Student: The target is an arsenate reductase from a Rhodospirillaceae bacterium: MIYMYGLKNCDSCRKAIKWLSTESIPLMFHDFSTQGLDPKKLDGWLIKTDWNVLLNRRSMTWRKIQDLKKQDLNKARARDLMLAHFNLIKRPVFEIQKKVLIGATLDIFNMIEKLNRR
The starting minibinder is: MSRRREVKAAVERLLRDFRRRMRALPNPNDEAARNAVVNRLKAAIRRAFREILGPAGFSEDDQETLDEFLNDFRGSEEDIRVLRDFVDELLQ

Predicted structure:
Amino acid sequence: MIYMYGLKNCDSCRKAIKWLSTESIPLMFHDFSTQGLDPKKLDGWLIKTDWNVLLNRRSMTWRKIQDLKKQDLNKARARDLMLAHFNLIKRPVFEIQKKVLIGATLDIFNMIEKLNRR
Amino acid sequence: MSRRREVKAAVERLLRDFRRRMRALPNPNDEAARNAVVNRLKAAIRRAFREILGPAGFSEDDQETLDEFLNDFRGSEEDIRVLRDFVDELLQ
Repeated sequence: MIYMYGLKNCDSCRKAIKWLSTESIPLMFHDFSTQGLDPKKLDGWLIKTDWNVLLNRRSMTWRKIQDLKKQDLNKARARDLMLAHFNLIKRPVFEIQKKVLIGATLDIFNMIEKLNRR
Repeated sequence: MSRRREVKAAVERLLRDFRRRMRALPNPNDEAARNAVVNRLKAAIRRAFREILGPAGFSEDDQETLDEFLNDFRGSEEDIRVLRDFVDELLQ
């Protein structure tokens, strides 16, 4: 079973949903805006990935955040920002076979396809 | 320089078209219809940057930055204000 976390209306999540549907790969989708973000889930992702990879500092949401709140970033501060603003989490986040994969790129899709065939 | 002014002018024309299309929607509560208008704007902005600036003026990193910025754009007045600031900064 593939779990996908993100926001239904964001471009990258829509791209991933379209691709999975085209490949007939079933998924369980978790939408942060309607279902929230479990801090334990975020903490699990931060164990398996670098916070620099997960925190999207190129996003529009990042630009809306006050400069004071973005100073001297570390894992703990990035975690607090992502809990306060789930749009900062790079999306989609896939959970498949105990792996965490981030993004809607060809490389990620190829890896999902390989793992799904096992 | 004139390329950058062209991109800014194009974005402003696209925003005027966006507002017109939003006003013309038969049902303003139809989320799918509103999302389609937003997505049309986002695609047009991407084309404007790519076509006006060309590969020399708009790198792959610039494209990724624009894509990451537009990922959550939904067309609110706050989103538009931040978009204008972003466009100005990206074209520095």
Where do they meet?

Tutor: At a site rich in positive charge. Binder helix 3 meets target Arg58, Arg91 and the Cys10 to Ser12 stretch, helix 4 meets Met60, Arg63 and Lys64, and helix 2 reaches Asn9, Asp11 and Arg14. Every structure and binding outcome here is a prediction, not a measurement.

Student: What does the first round, Asp61Glu + Phe69Tyr, do?

Tutor: Computed binding goes down. Glu61 keeps the salt bridge to target Arg58, and Tyr69 adds a hydrogen bond to Arg63. However, binder Phe86 loses Arg63 and Glu31 loses Asn9, perhaps offsetting that gain.

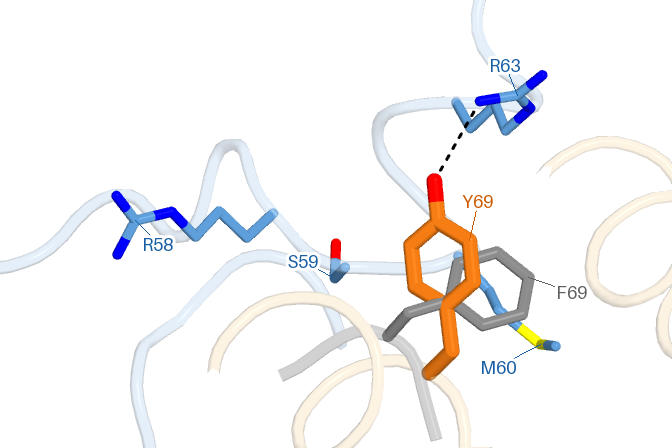
Phe69Tyr near target Arg58, Ser59, Met60 and Arg63, with the old side chain gray, the new orange and the target blue. Dashes in these pictures mark polar contacts in a single prediction; the text goes by what most predictions agree on, which may be fewer bonds.

Student: And Glu64Val + Asp72Gly?

Tutor: It scores far below the parent. The mutations remove helix 3 carboxylates that paired with target Arg58 and Arg91, and the binder can no longer be placed reliably.

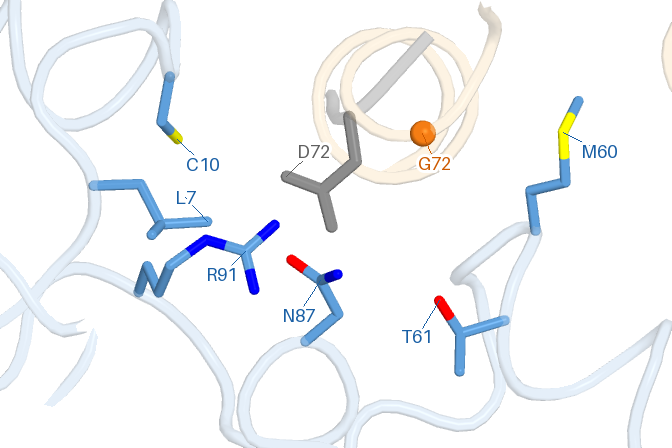
Asp72Gly near target Met60, Asn87 and Arg91.

Student: What about Asn71Asp + Asp72Ser?

Tutor: The calculation disfavors it. Asp71 keeps hydrogen bonds to target Asp11 and Ser12 and takes over the Arg91 bridge, which Ser72 cannot make. But it brings negative charge beside Asp11, a plausible cost.

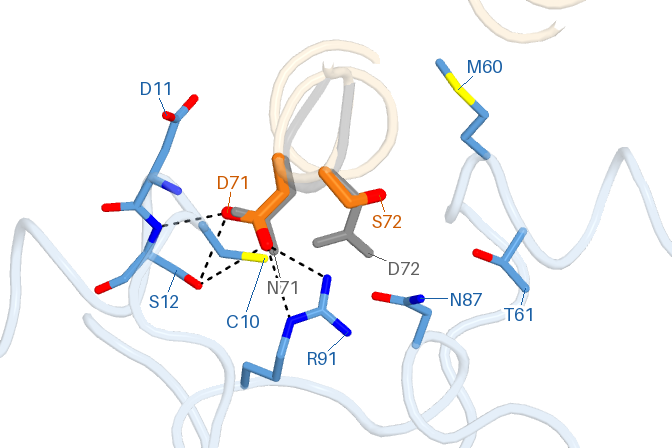
Asn71Asp + Asp72Ser near target Asp11, Ser12 and Arg91.

Student: How does Asn39Leu + Glu89Asp fare?

Tutor: Computed binding goes up, making this the new parent. On helix 2, Leu39 gives up a hydrogen bond to target Arg14; on helix 4, the shorter Asp89 still pairs with Arg63. Binder Glu31 also loses Asn9, so the contacts don't explain the gain.

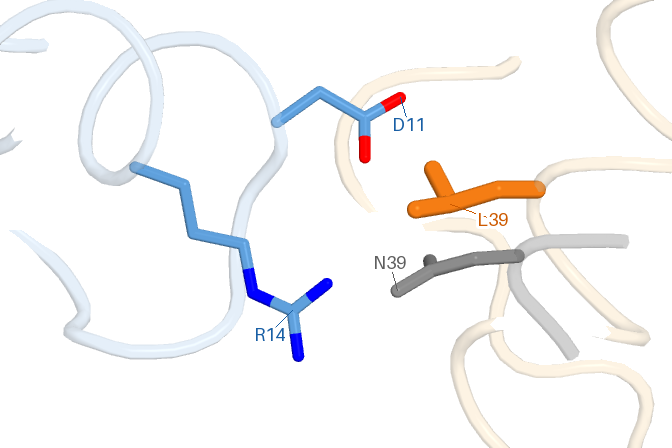
Asn39Leu near target Asp11 and Arg14.

Student: Then Leu83Ile + Asp89Glu?

Tutor: That scores below the parent. Ile83 only brushes target Met60, Glu89 retains the Arg63 bridge, and binder Asp72 loses a hydrogen bond it makes to Asn87 in the parent. Asp may suit position 89 better, though neither round isolates it.

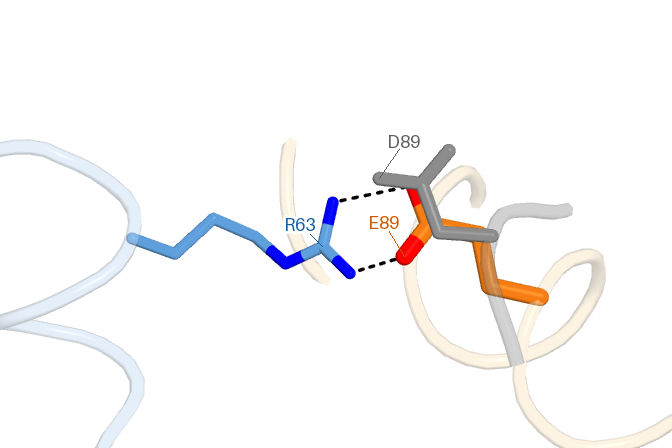
Asp89Glu beside target Arg63.

Student: What happens with Asn71Arg + Asp85Trp?

Tutor: Computed binding drops sharply, with no dependable placement of the binder. Asn71 fitted against target Cys10 and hydrogen-bonded to Asp11 and Ser12, whereas Asp85 only grazed Arg63. A long, positive side chain near target Arg91 may be the larger problem.

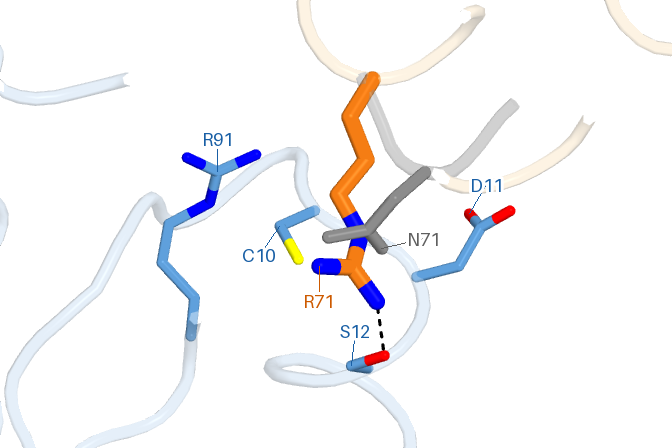
Asn71Arg near target Cys10, Asp11, Ser12 and Arg91.

Student: And Leu70Glu + Asp72Glu?

Tutor: The pair is disfavored by the calculation. Glu70 puts like charge near target Asp11, and binder Arg46 loses its bridge there. The longer Glu72 bonds to Met60 and Thr61 instead of Arg91, so keeping the charge doesn't guarantee keeping the partner.

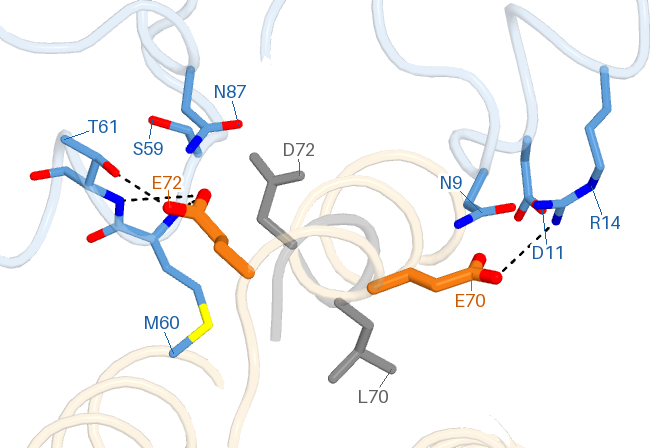
Leu70Glu + Asp72Glu near target Asp11, Met60 and Thr61, with the old binder overlaid on the new pose.

Student: What of Asp61Leu + Glu68Val?

Tutor: It scores far below the parent, and the binder's position becomes uncertain. Hydrophobic side chains can replace neither Asp61's bridge to target Arg58 nor Glu68's hydrogen bond to Asn56.

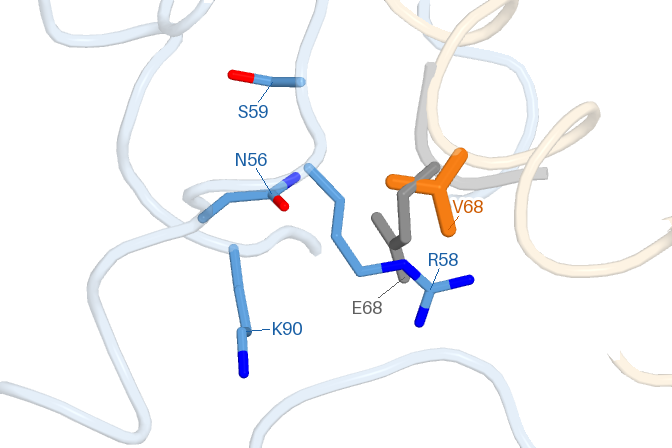
Glu68Val near target Asn56, Arg58 and Lys90.

Student: How about Leu39Asp + Asp72Gln?

Tutor: Computed binding goes down steeply. Asp39 gains a bridge to target Arg14 but sits near the negative Asp11. Neutral Gln72 still touches Arg91, without the salt bridge.

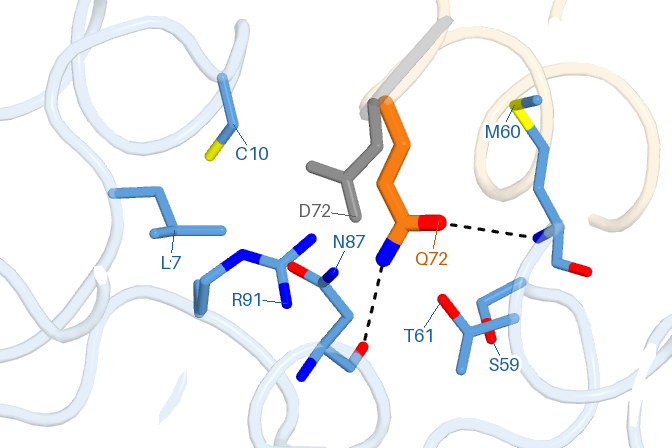
Asp72Gln near target Ser59, Met60, Asn87 and Arg91.

Student: And Glu78Tyr + Asp89Tyr?

Tutor: The calculation strongly disfavors it. Tyr78 rests against target Lys64 as the glutamate did, but Tyr89 loses the Arg63 bridge. Helix 4 sheds negative charge opposite a positive surface, which probably hurts.

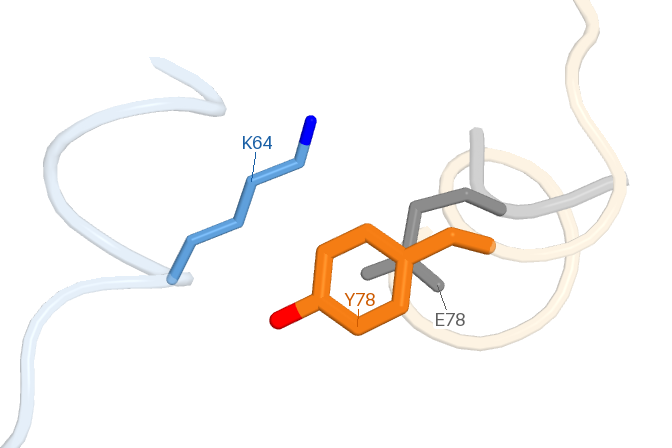
Glu78Tyr beside target Lys64.

Student: What does Leu70Phe + Phe86Leu give?

Tutor: It scores far above the parent and replaces it. Phe70, like the leucine, only skims target Asp11; Leu86 leans on Arg63 as the ring did; and binder Arg46 loses its Asp11 bridge. The contacts leave the gain unexplained, and neither mutation can take sole credit.

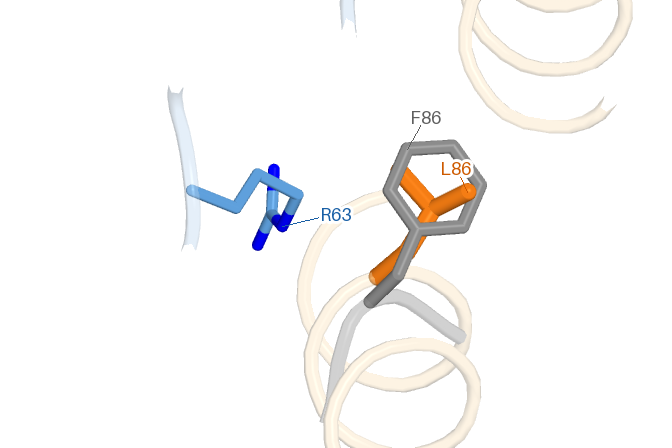
Phe86Leu beside target Arg63.

Student: What about Asn71Tyr + Glu78Arg?

Tutor: Computed binding falls a long way. Tyr71 contacts target Leu7 and Cys10 but loses the hydrogen bonds to Asp11 and Ser12. Arg78 bonds to Lys64's backbone while bringing like charges together. Binder Lys42 and Asp72 also lose their salt bridges.

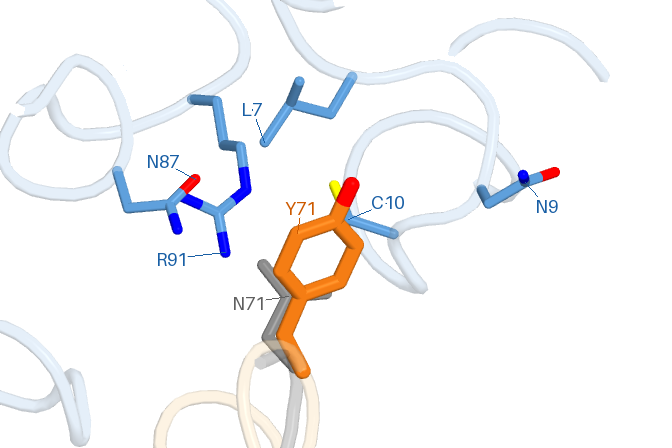
Asn71Tyr near target Leu7, Cys10 and Arg91, with the old binder overlaid on the new pose.

Student: And Asn35Gln + Phe69Met?

Tutor: This scores below the parent. Gln35 makes fuller contact with target Arg14, and Met69 covers Met60 and Arg63 as before. The contacts show no clear cause, though the flat ring may fit better.

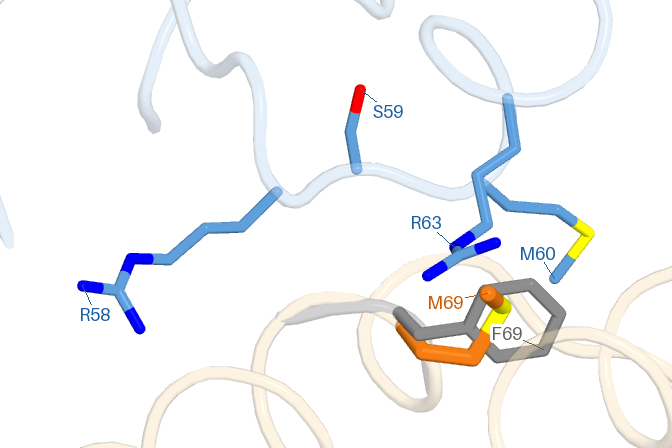
Phe69Met near target Met60 and Arg63.

Student: How does Asp61Tyr + Asn71Phe do?

Tutor: The calculation disfavors it. Tyr61 stays against target Arg58 but cannot form a salt bridge. Phe71 trades its predecessor's hydrogen bonds for contact with Leu7 and Arg91, and again binder Lys42 and Asp72 lose their bridges.

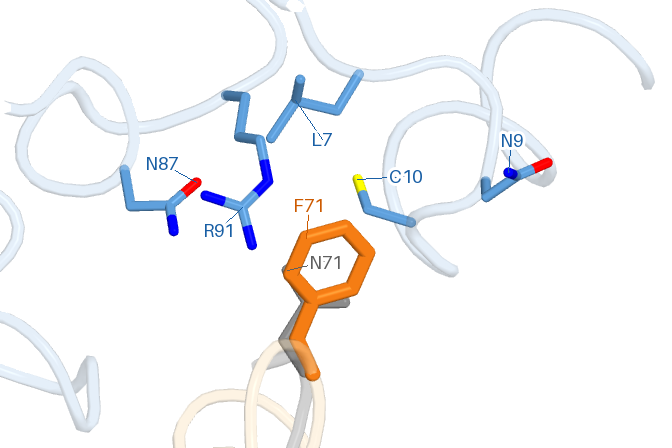
Asn71Phe near target Leu7, Cys10 and Arg91, with the old binder overlaid on the new pose.

Student: What about Glu64Phe + Asp89Leu?

Tutor: Computed binding goes down. Phe64 lies along target Arg58 and Leu89 hardly reaches Arg63. Both salt bridges are gone, suggesting that nonpolar contact is a poor substitute.

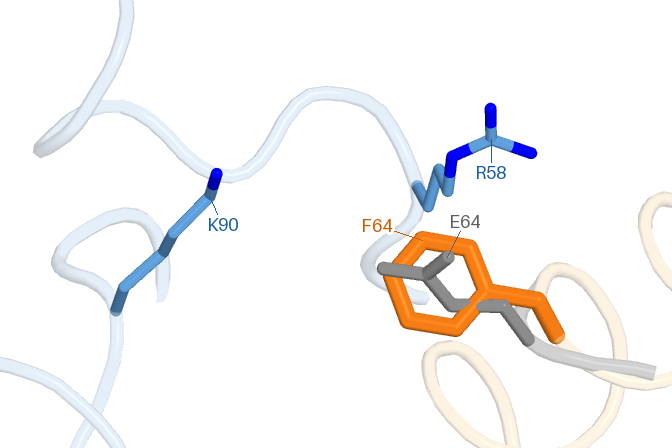
Glu64Phe near target Arg58 and Lys90.

Student: And Asp72Gln + Glu78Trp?

Tutor: It lands far below the parent. Gln72 bonds to target Met60 and Thr61 instead of Arg91, and binder Asn71 loses some backbone bonding next door. Trp78 keeps the Lys64 contact but offers no opposite charge.

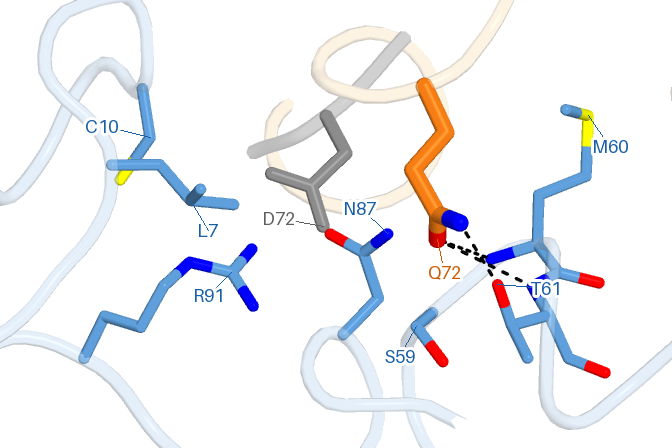
Asp72Gln near target Met60, Thr61, Asn87 and Arg91.

Student: What comes of Asn71Asp + Asp72Val?

Tutor: It is heavily disfavored by the calculation. Val72 touches target Met60 and Asn87 without polar bonds. Asp71 again picks up Arg91, but sits near Asp11 and loses Ser12. Shifting the acid by one position apparently doesn't compensate.

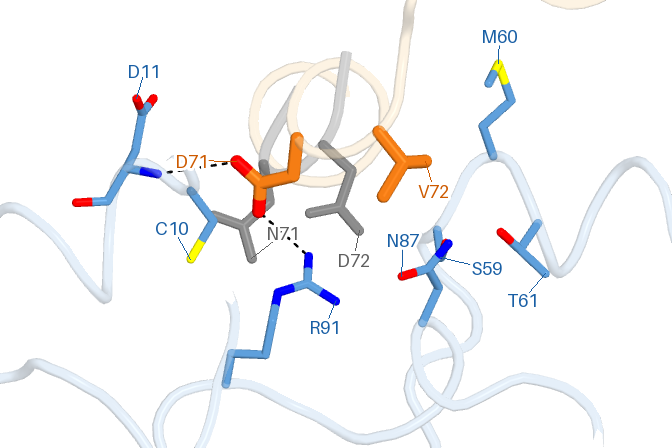
Asn71Asp + Asp72Val near target Asp11, Met60, Asn87 and Arg91.

Student: And Asn71Val + Phe73Trp?

Tutor: Computed binding goes down. Val71 keeps contact with target Cys10 but loses the hydrogen bonds, and binder Asp72 parts from Arg91. In the adjoining loop, Trp73 meets Met60 much as the phenylalanine did.

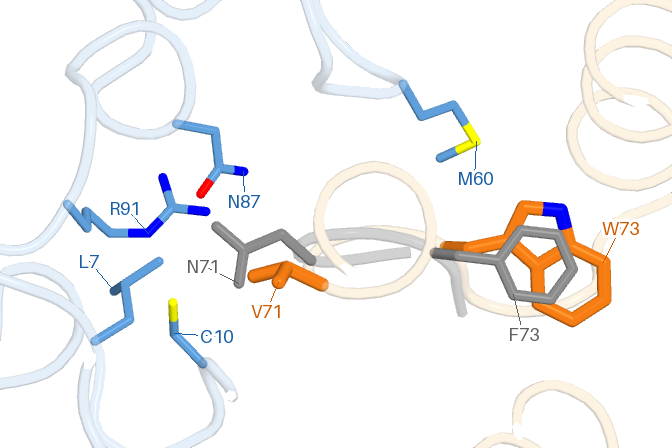
Asn71Val + Phe73Trp near target Cys10, Met60 and Arg91, with the old binder overlaid on the new pose.

Student: Which design is best overall?

Tutor: The one carrying Asn39Leu + Leu70Phe + Phe86Leu + Glu89Asp. It scores far above the start, with a confidently predicted interface: MSRRREVKAAVERLLRDFRRRMRALPNPNDEAARNAVVLRLKAAIRRAFREILGPAGFSEDDQETLDEFFNDFRGSEEDIRVLRDLVDDLLQ

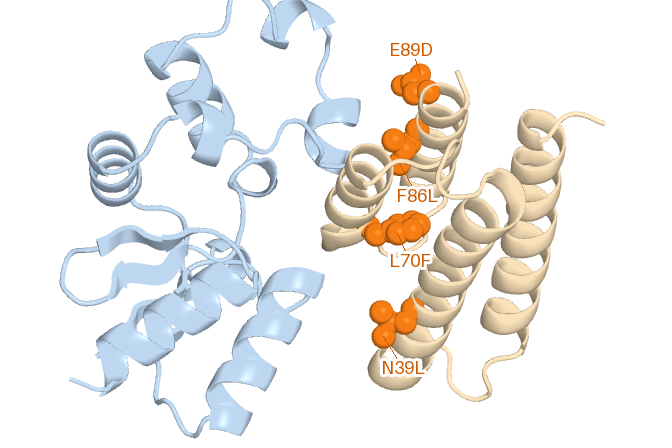
The final complex, with the target pale blue, the binder pale orange and side chains differing from the start as orange spheres.

Student: So what does this target want from a binder?

Tutor: The predictions favor acids facing its basic residues: binder Asp61 and Glu64 at Arg58, Glu68 at Lys90 and Asn56, Asp72 at Arg91, Glu78 and Asp79 at Lys64, and Asp89 at Arg63. Target Asp11 instead takes the positive Lys42 and the small, neutral Asn71, which also hydrogen-bonds to Ser12. Binder Phe69, Phe73, Val82 and Leu86 supply hydrophobic contact across Met60, Arg63 and Lys64. Leu39 and Phe70 belong to the favored combination, for reasons that remain unclear.

The calculation argues against adding acids near target Asp11, swapping bridging acids for hydrophobic residues, and replacing Asn71 or Asp72. Every replacement at those two positions scores lower, though always alongside another mutation, so their individual importance is an inference.